Editing a minibinder against an AraC-type domain from Chromobacterium

An arginine stands out on one helix of the target, a positive charge among leucine, valine and methionine side chains. Nearby, strands and a proline-rich loop form a largely hydrophobic surface. The target is an AraC-type arabinose-binding/dimerisation domain-containing protein from Chromobacterium, and the binder is a 69-residue minibinder with two helices joined by a loop.

Target sequence: MALILAGQAFDADAFDAPVIGIAADMGVHDSGRHCHQRHQLLFAAAGCITIELADTLCLLPPSRAAWIPAGTAHRALMRGVVAYRSLYFAPELPFPAPPLQVLEVNPLLREVIERMAFWPWMSRPSGSGACWRYSRGIAGG

Starting binder sequence: MKFSEEERRELRMQYKLKRRLLRRLLRMERRGGPSESELEELSKMLMEIIKMQMKIIELERKRRRRRRQ

A model of the two together, with the target as the first chain:
Amino acid sequence: MALILAGQAFDADAFDAPVIGIAADMGVHDSGRHCHQRHQLLFAAAGCITIELADTLCLLPPSRAAWIPAGTAHRALMRGVVAYRSLYFAPELPFPAPPLQVLEVNPLLREVIERMAFWPWMSRPSGSGACWRYSRGIAGG
Amino acid sequence: MKFSEEERRELRMQYKLKRRLLRRLLRMERRGGPSESELEELSKMLMEIIKMQMKIIELERKRRRRRRQ
């Protein structure tokens, strides 16, 4: 999965890959309170995301990312333009999933997240999968 | 500035793992993308990095608590 347009529907749980990435340019946005079966690493390459968790409010400037374990209720708020990046991991892991946490993002980790968020990890050339592949042309499509 | 020896070792291991992950990712990109098994490997490596960051946070919290005693 790659760059998507604002308002384009996306269901992380509809994919069958070990990890999928999403990149989007977001304006003012409120995800509403929700959860999903995949674990999520949530990052803003530019701008700031506010994450509302059960009893905690966390700010994510570009130096931080949020690790959100599967099934954790959360709400993402964006009050300005945000370069949204997320990685969604399969719920079954070979070791216990790390708990809910805010992480520091150094330049190496930033580069890994950016590339994985834009990389088309699931390719279905014979189907309509090409329209959700990485590229601005695909998202704008 | 005042990292313990244990914290320094963890940070070095994290840095090496991040570099290894990035190098593998770049190689896969040059080949036109990862296979499903390579995606699984990337996922596991990134999860290990996240887990190691948790350990650094725990070590820092323990160090802060000792200062209060």

All structures and effects on binding here are computed with a model, not measured. Each trial edits the running best, initially the starting binder.

Trial 1. What would you expect if Glu29Ser and Met47His were applied to the binder?

Result: Expect much weaker binding. On the binder's first helix, Ser29 still touches target Trp119 but loses the salt bridge to Arg115. On the second, His47 puts a polar ring among target Trp67, Phe89 and Phe95 and no longer reaches Pro98. Either change could be costly, and neither is kept.

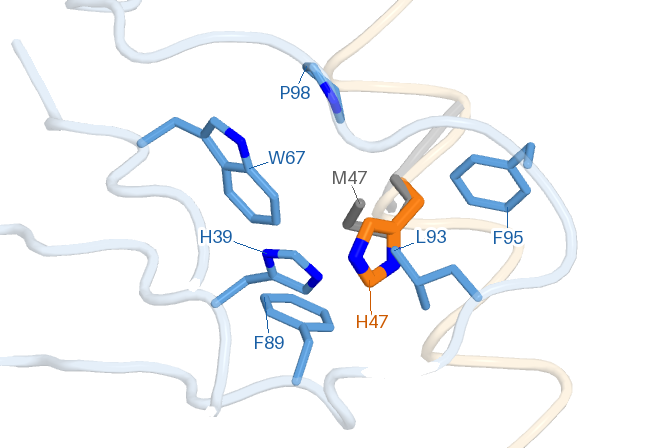
Met47His near target Trp67, Phe89, Phe95 and Pro98, with the old side chain gray, the new one orange and target residues blue. The close-ups each come from a single predicted structure, whose polar contacts are dashed; the text follows the consensus of the predictions, so the two can differ.

Trial 2. Would the variant with Leu25Gln and Lys51Phe be predicted to bind less well than the running best?

Result: Yes, far less well in the model. Binder Leu25 originally lies against target Arg115 and Met116, and binder Lys51 against target Pro98. The variant cannot be placed reliably, so there are no new contacts to interpret, though burying a polar glutamine is a plausible cost. Both edits are dropped.

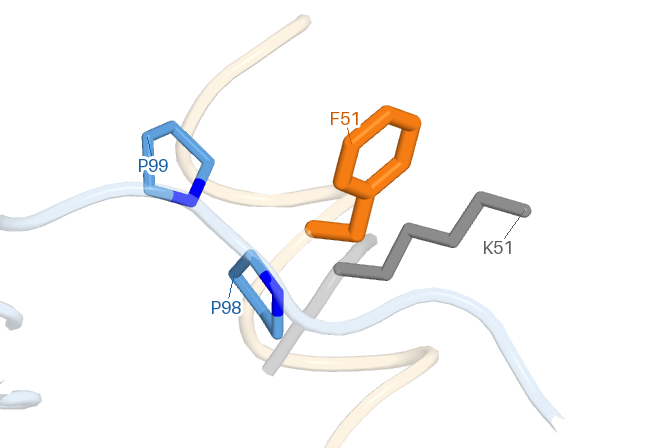
Lys51Phe beside target Pro98 and Pro99.

Trial 3. How would you describe the impact of Leu21Ile, Glu29Gln, Pro34Leu and Gln53Ile on binding?

Result: Strongly negative, the model predicts. The binder sits differently: positions 21 and 34 lose their hold on target Val112 and Trp119, and Gln29 cannot form the salt bridge to target Arg115. Ile53 gives up a hydrogen bond to the backbone of target Glu104 and meets Phe89 and Val112 instead. No single edit can be blamed, and all are discarded.

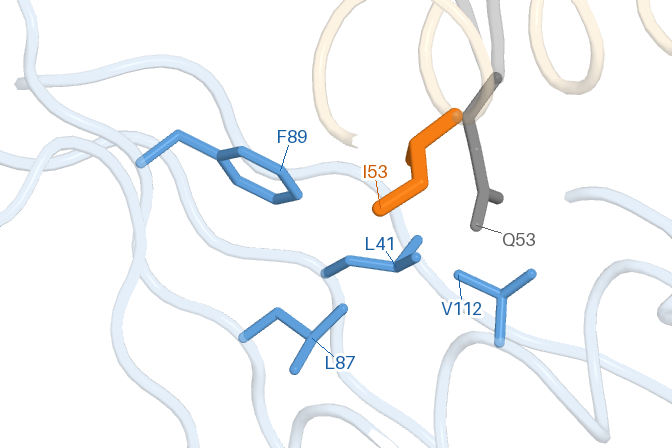
Gln53Ile near target Phe89 and Val112, with the old binder laid onto the new pose.

Trial 4. Is the variant with Lys18Arg and Leu26Asn predicted to improve on the running best?

Result: No, it is a large predicted step backward. Binder Arg18 stays against target Leu108, Asn26 trades packing for a hydrogen bond with target Arg115, and binder Met54 loses target Pro99. These modest changes do not readily explain the drop. The running best stands.

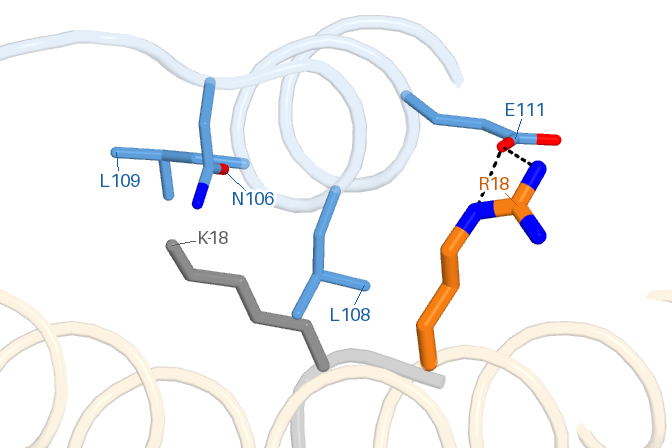
Lys18Arg beside target Asn106, Leu108 and Leu109.

Trial 5. Is the variant with Leu22Phe and Leu39Met an upgrade or a downgrade?

Result: Neither; the prediction is a sideways move. Binder Phe22 keeps target Glu111 and Val112 and adds Leu108 and Arg115, while binder Met39 reaches target Val19 as well as Pro18. Touching more residues brings no evident benefit, and neither edit is kept.

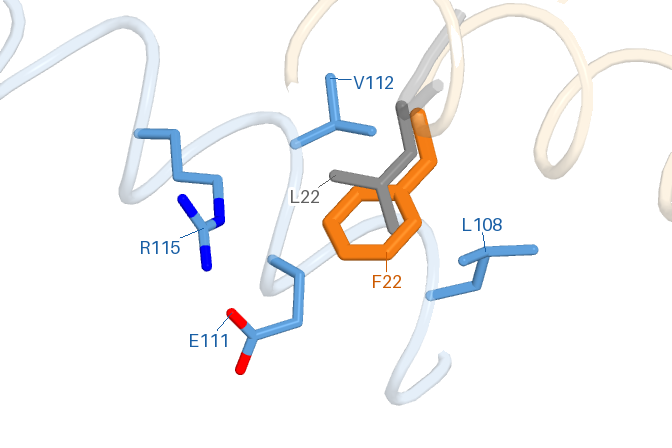
Leu22Phe among target Leu108, Glu111, Val112 and Arg115.

Trial 6. How would you rate Glu29Val, Lys44Ile, Met47Trp and Ile57Asn as a modification to the binder?

Result: Harmful, by prediction. Val29 loses the salt bridge to target Arg115, Ile44 leaves target Pro94, and position 57 still only grazes the surface. Trp47 reaches additional target residues, His39 and Ala97, but binder Tyr15, Lys18 and Leu21 lose their contacts. The bulky ring may disturb the fit, though its effect is not isolated. The edits are dropped.

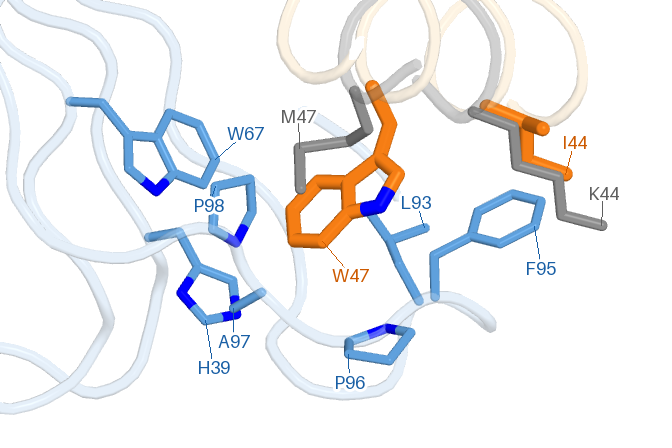
Met47Trp and Lys44Ile near target His39, Trp67, Phe95 and Pro98.

Trial 7. What would you expect from Glu36Ala, Glu40Tyr, Lys44Arg and Ile50Ser?

Result: Expect weaker binding. Binder Ile50 nestles among target Leu41, Trp67, Pro98 and Leu103; serine retains only Leu103 and adds a hydrogen bond to Gln101, probably leaving hydrophobic space unfilled. The other edits may contribute: Ala36 loosens from target Pro18, Tyr40 adds target Pro94, and Arg44 moves to target Phe95. None is kept.

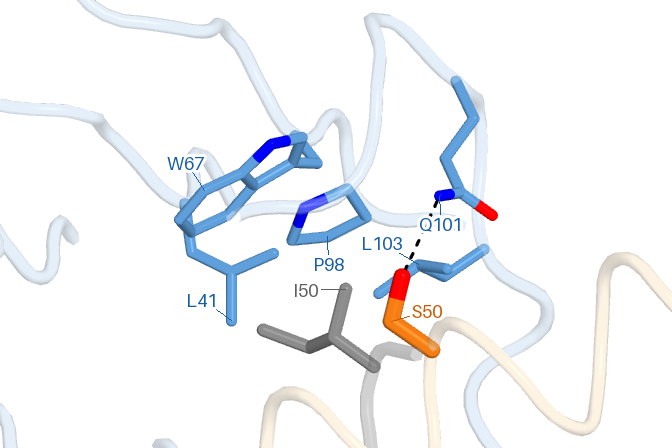
Ile50Ser among target Leu41, Trp67, Pro98, Gln101 and Leu103.

Trial 8. Would the Ser43Ala variant be predicted to bind less well than the running best?

Result: No, it is predicted to bind better. Both side chains rest against target Val19 and Phe89, a nonpolar patch. Burying a hydroxyl without a partner costs its hydrogen bonds to water, so alanine probably wins by avoiding that penalty. Nearby, binder Glu40 gains target Leu93, while binder Met47 exchanges it for target Ala97. Ser43Ala is carried forward.

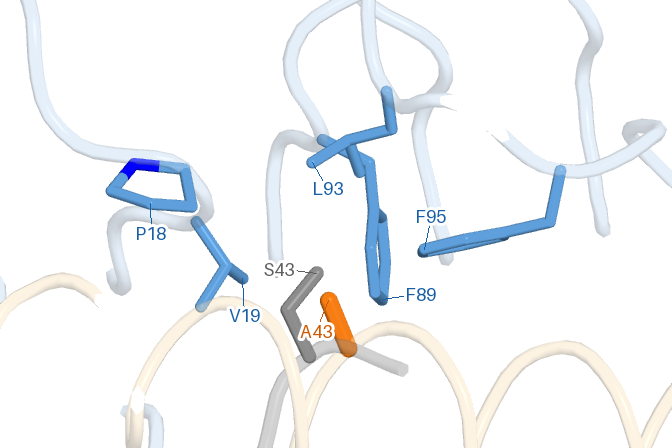
Ser43Ala beside target Val19, Phe89 and Leu93.

Trial 9. How would you describe the impact of Tyr15Glu and Pro34Ala?

Result: Positive, the model predicts. Binder position 15 swaps packing against target Leu108 for a hydrogen bond to Asn106, which binder Lys18 now also bonds. In the binder's loop, Ala34 gives up proline's contacts with target Trp119 and Trp121. The new bonds or a more flexible loop could explain the gain. Both edits join the running best.

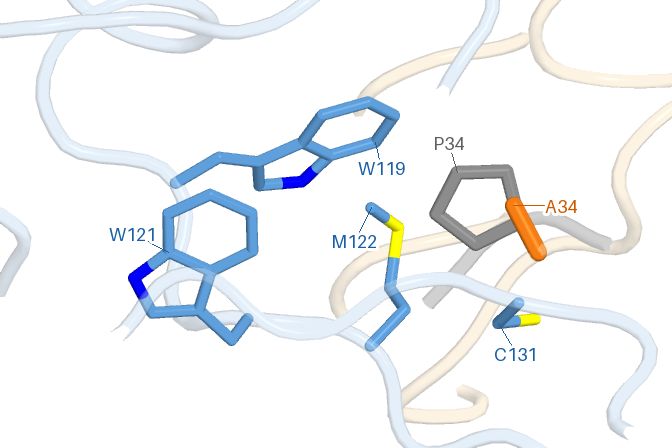
Pro34Ala near target Trp119 and Trp121.

Trial 10. Is the variant with Lys18Asn and Ala34Met predicted to be an improvement?

Result: No, a large step backward is predicted. The shorter Asn18 keeps target Leu108 but loses Leu109 and the hydrogen bond to Asn106. Met34 gains target Arg115 and Trp119, yet the binder shifts and its Glu15 also lets go of Asn106. The loop's new contacts may come at the first helix's expense. Neither edit is kept.

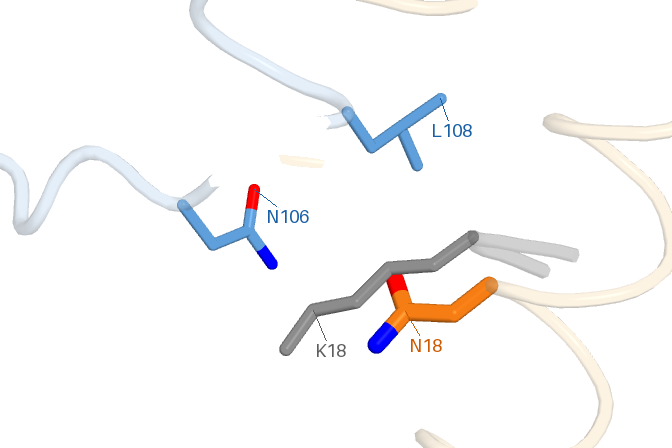
Lys18Asn beside target Asn106 and Leu108, with the old binder laid onto the new pose.

Trial 11. Is the variant with Lys18Glu, Leu26Asp, Gly33Ser and Ile57Gln an upgrade or a downgrade?

Result: A predicted upgrade. Glu18 preserves the hydrogen bond to target Asn106, where binder Gln14 takes over from Glu15. Asp26 forms a salt bridge with target Arg115, and Ser33 makes only glancing contact. Gln57 bonds to the backbone of target Val102 and Glu104, as an amide can and isoleucine's side chain cannot. The credit cannot be divided, and all four edits are carried forward.

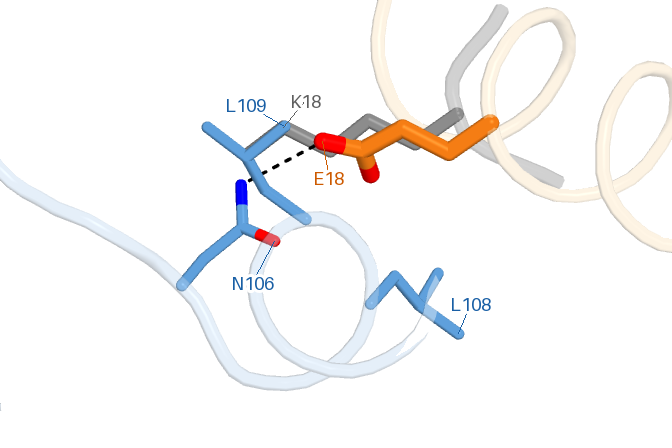
Lys18Glu beside target Asn106, Leu108 and Leu109.

Trial 12. How would you rate Glu29Tyr with Lys44Met?

Result: Neutral, by prediction. Tyr29 loses the salt bridge but lies against target Arg115 and Trp119 and hydrogen-bonds to their backbone, while Met44 adds target Pro94. These contacts may compensate, or binder Asp26 may now supply enough negative charge. The running best is unchanged.

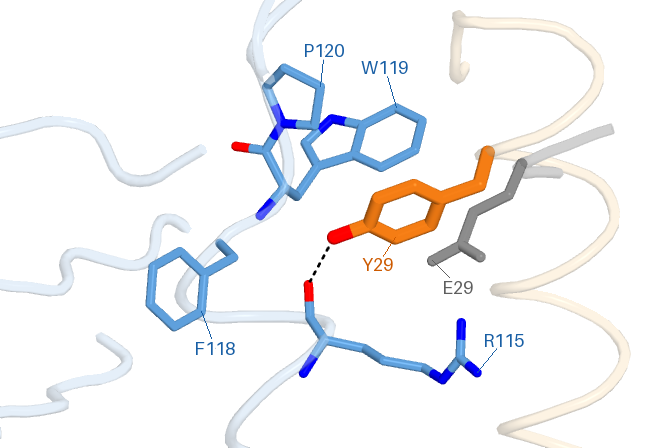
Glu29Tyr beside target Arg115 and Trp119.

Trial 13. What would you expect from Asp26Val and Ser33Thr?

Result: Expect roughly unchanged binding. Val26 forfeits its salt bridge to target Arg115, Thr33 settles against target Cys131, and binder Leu25 gains target Val112. The lost bridge seems dispensable here, perhaps because binder Glu29 remains. Neither edit is adopted.

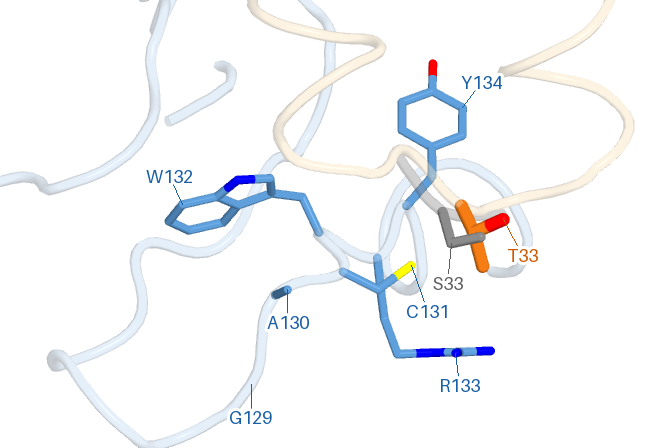
Ser33Thr near target Ala130, Cys131 and Trp132.

Trial 14. Would the variant with Leu21Val and Lys44Arg be predicted to bind less well than the running best?

Result: No, about as well in the model. These conservative edits keep position 21 on target Val112 and position 44 on target Phe95. New backbone hydrogen bonds link the binder's loop region to target Ala130, Trp132 and Tyr134, with no evident net benefit. The running best stands.

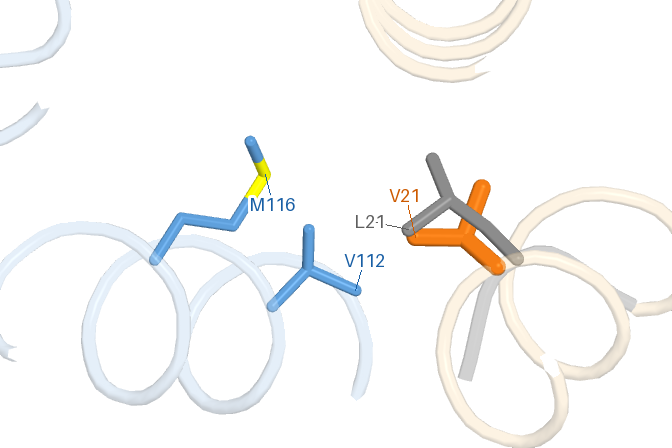
Leu21Val near target Val112 and Met116.

Trial 15. How would you describe the impact of Leu39Glu?

Result: Negligible, the model predicts. Glu39 keeps target Trp121, loses Pro18 and Trp132, and hydrogen-bonds to Trp119. Tolerance of a charge suggests that this position is partly open to water. The edit is not kept.

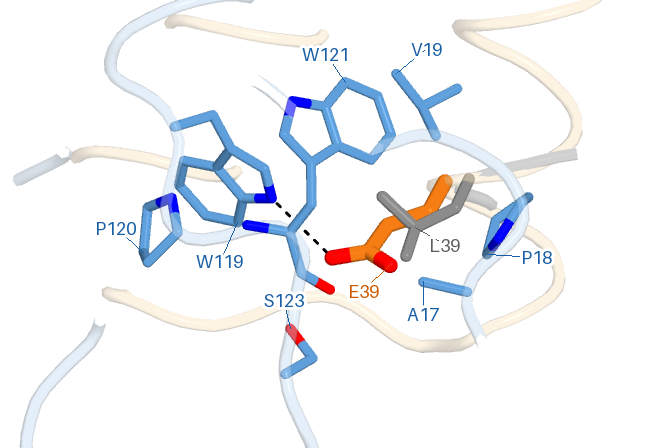
Leu39Glu near target Pro18, Trp119 and Trp121.

Trial 16. Is the Glu40Lys variant predicted to be an improvement?

Result: No, it is predicted to be roughly equal. Lys40 stays against target Pro18 and loses Leu93. Neither partner is charged, which may be why reversing the charge matters little. The binder keeps Glu40.

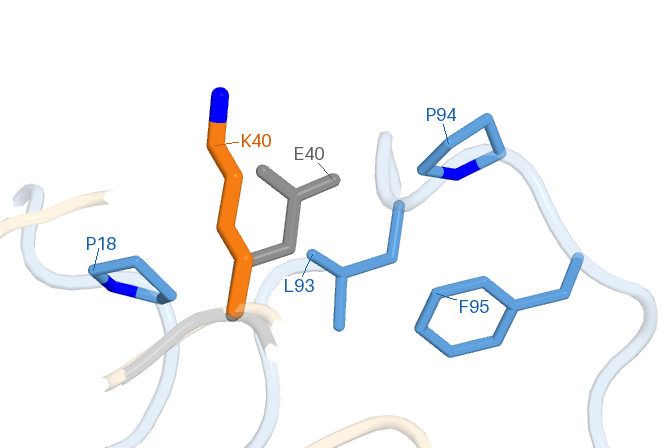
Glu40Lys near target Pro18 and Leu93.

Trial 17. Is the variant with Leu22Ile and Leu39Asn an upgrade or a downgrade?

Result: Neither; a sideways move is predicted. Ile22 retains target Glu111 and Val112 and adds Leu108. Binder Asn39 loses target Trp132 but bonds to the backbone of Val19. Position 22 seems to accept several hydrophobic shapes, and position 39 varied chemistry. Neither edit is adopted.

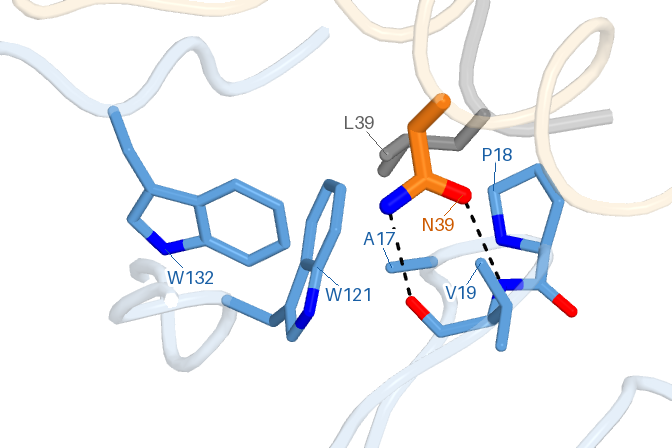
Leu39Asn near target Pro18, Val19, Trp121 and Trp132.

Trial 18. How would you rate Leu22Gln, Ser33Gly, Glu40Lys and Lys51Asp together?

Result: Harmful, by prediction. Gln22 hydrogen-bonds to target Glu111, but both it and binder Leu46 lose target Val112. Asp51 loses lysine's bond to the backbone of target Pro96 and only brushes Pro98. Since Glu40Lys alone is neutral and position 33 is peripheral, the edits at 22 and 51 are the likelier causes. All are dropped.

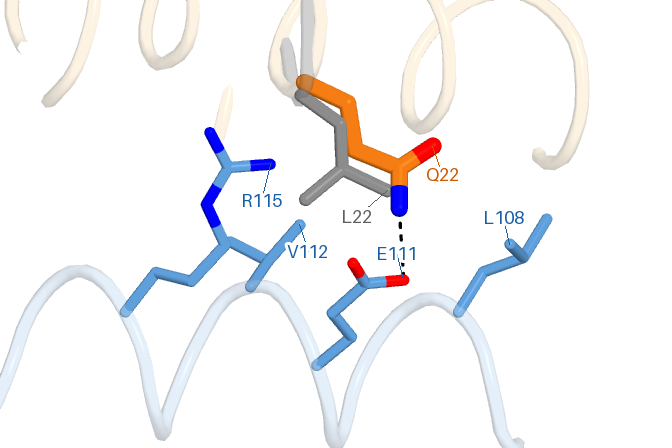
Leu22Gln near target Glu111 and Val112.

The overall best is the design from trial 11, predicted to bind far better than the start, with a confidently modelled interface. It carries Tyr15Glu, Lys18Glu, Leu26Asp, Gly33Ser, Pro34Ala, Ser43Ala and Ile57Gln.

Final binder sequence: MKFSEEERRELRMQEKLERRLLRRLDRMERRGSASESELEELAKMLMEIIKMQMKIQELERKRRRRRRQ

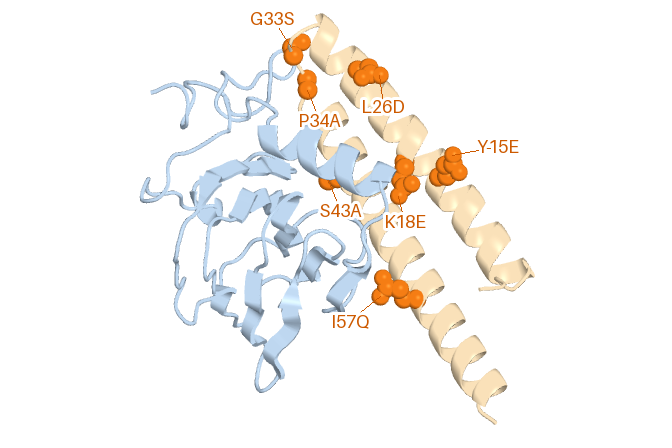
The whole final complex, with the target pale blue, the binder pale orange and side chains that differ from the start as orange spheres.

The predictions favor a hydrophobic centre. Binder Leu46, Met47, Ile50 and Met54 cover the surface around target Trp67, Phe89, Pro98 and Leu103, while binder Leu21, Leu22 and Leu25 cover target Val112 and Met116. Position 43 prefers alanine to serine against target Val19 and Phe89, the only gain traced to a single edit.

Around that centre, the favored design supplies polar partners, although the evidence comes from combined edits: hydrogen-bonding side chains at 14 and 18 for target Asn106, acids at 26 and 29 for target Arg115, and glutamine at 57 for the target's strand backbone. Either acid seems replaceable while the other remains, and binder positions 39, 40 and 44 tolerate variety.

The predictions argue against combinations that put polar residues at 22, 25, 47 or 50, crowd position 47, replace Lys51, leave target Arg115 without an acidic partner, or shift the binder from its seat. They favor chemistry matched to each patch over simply touching more of the target.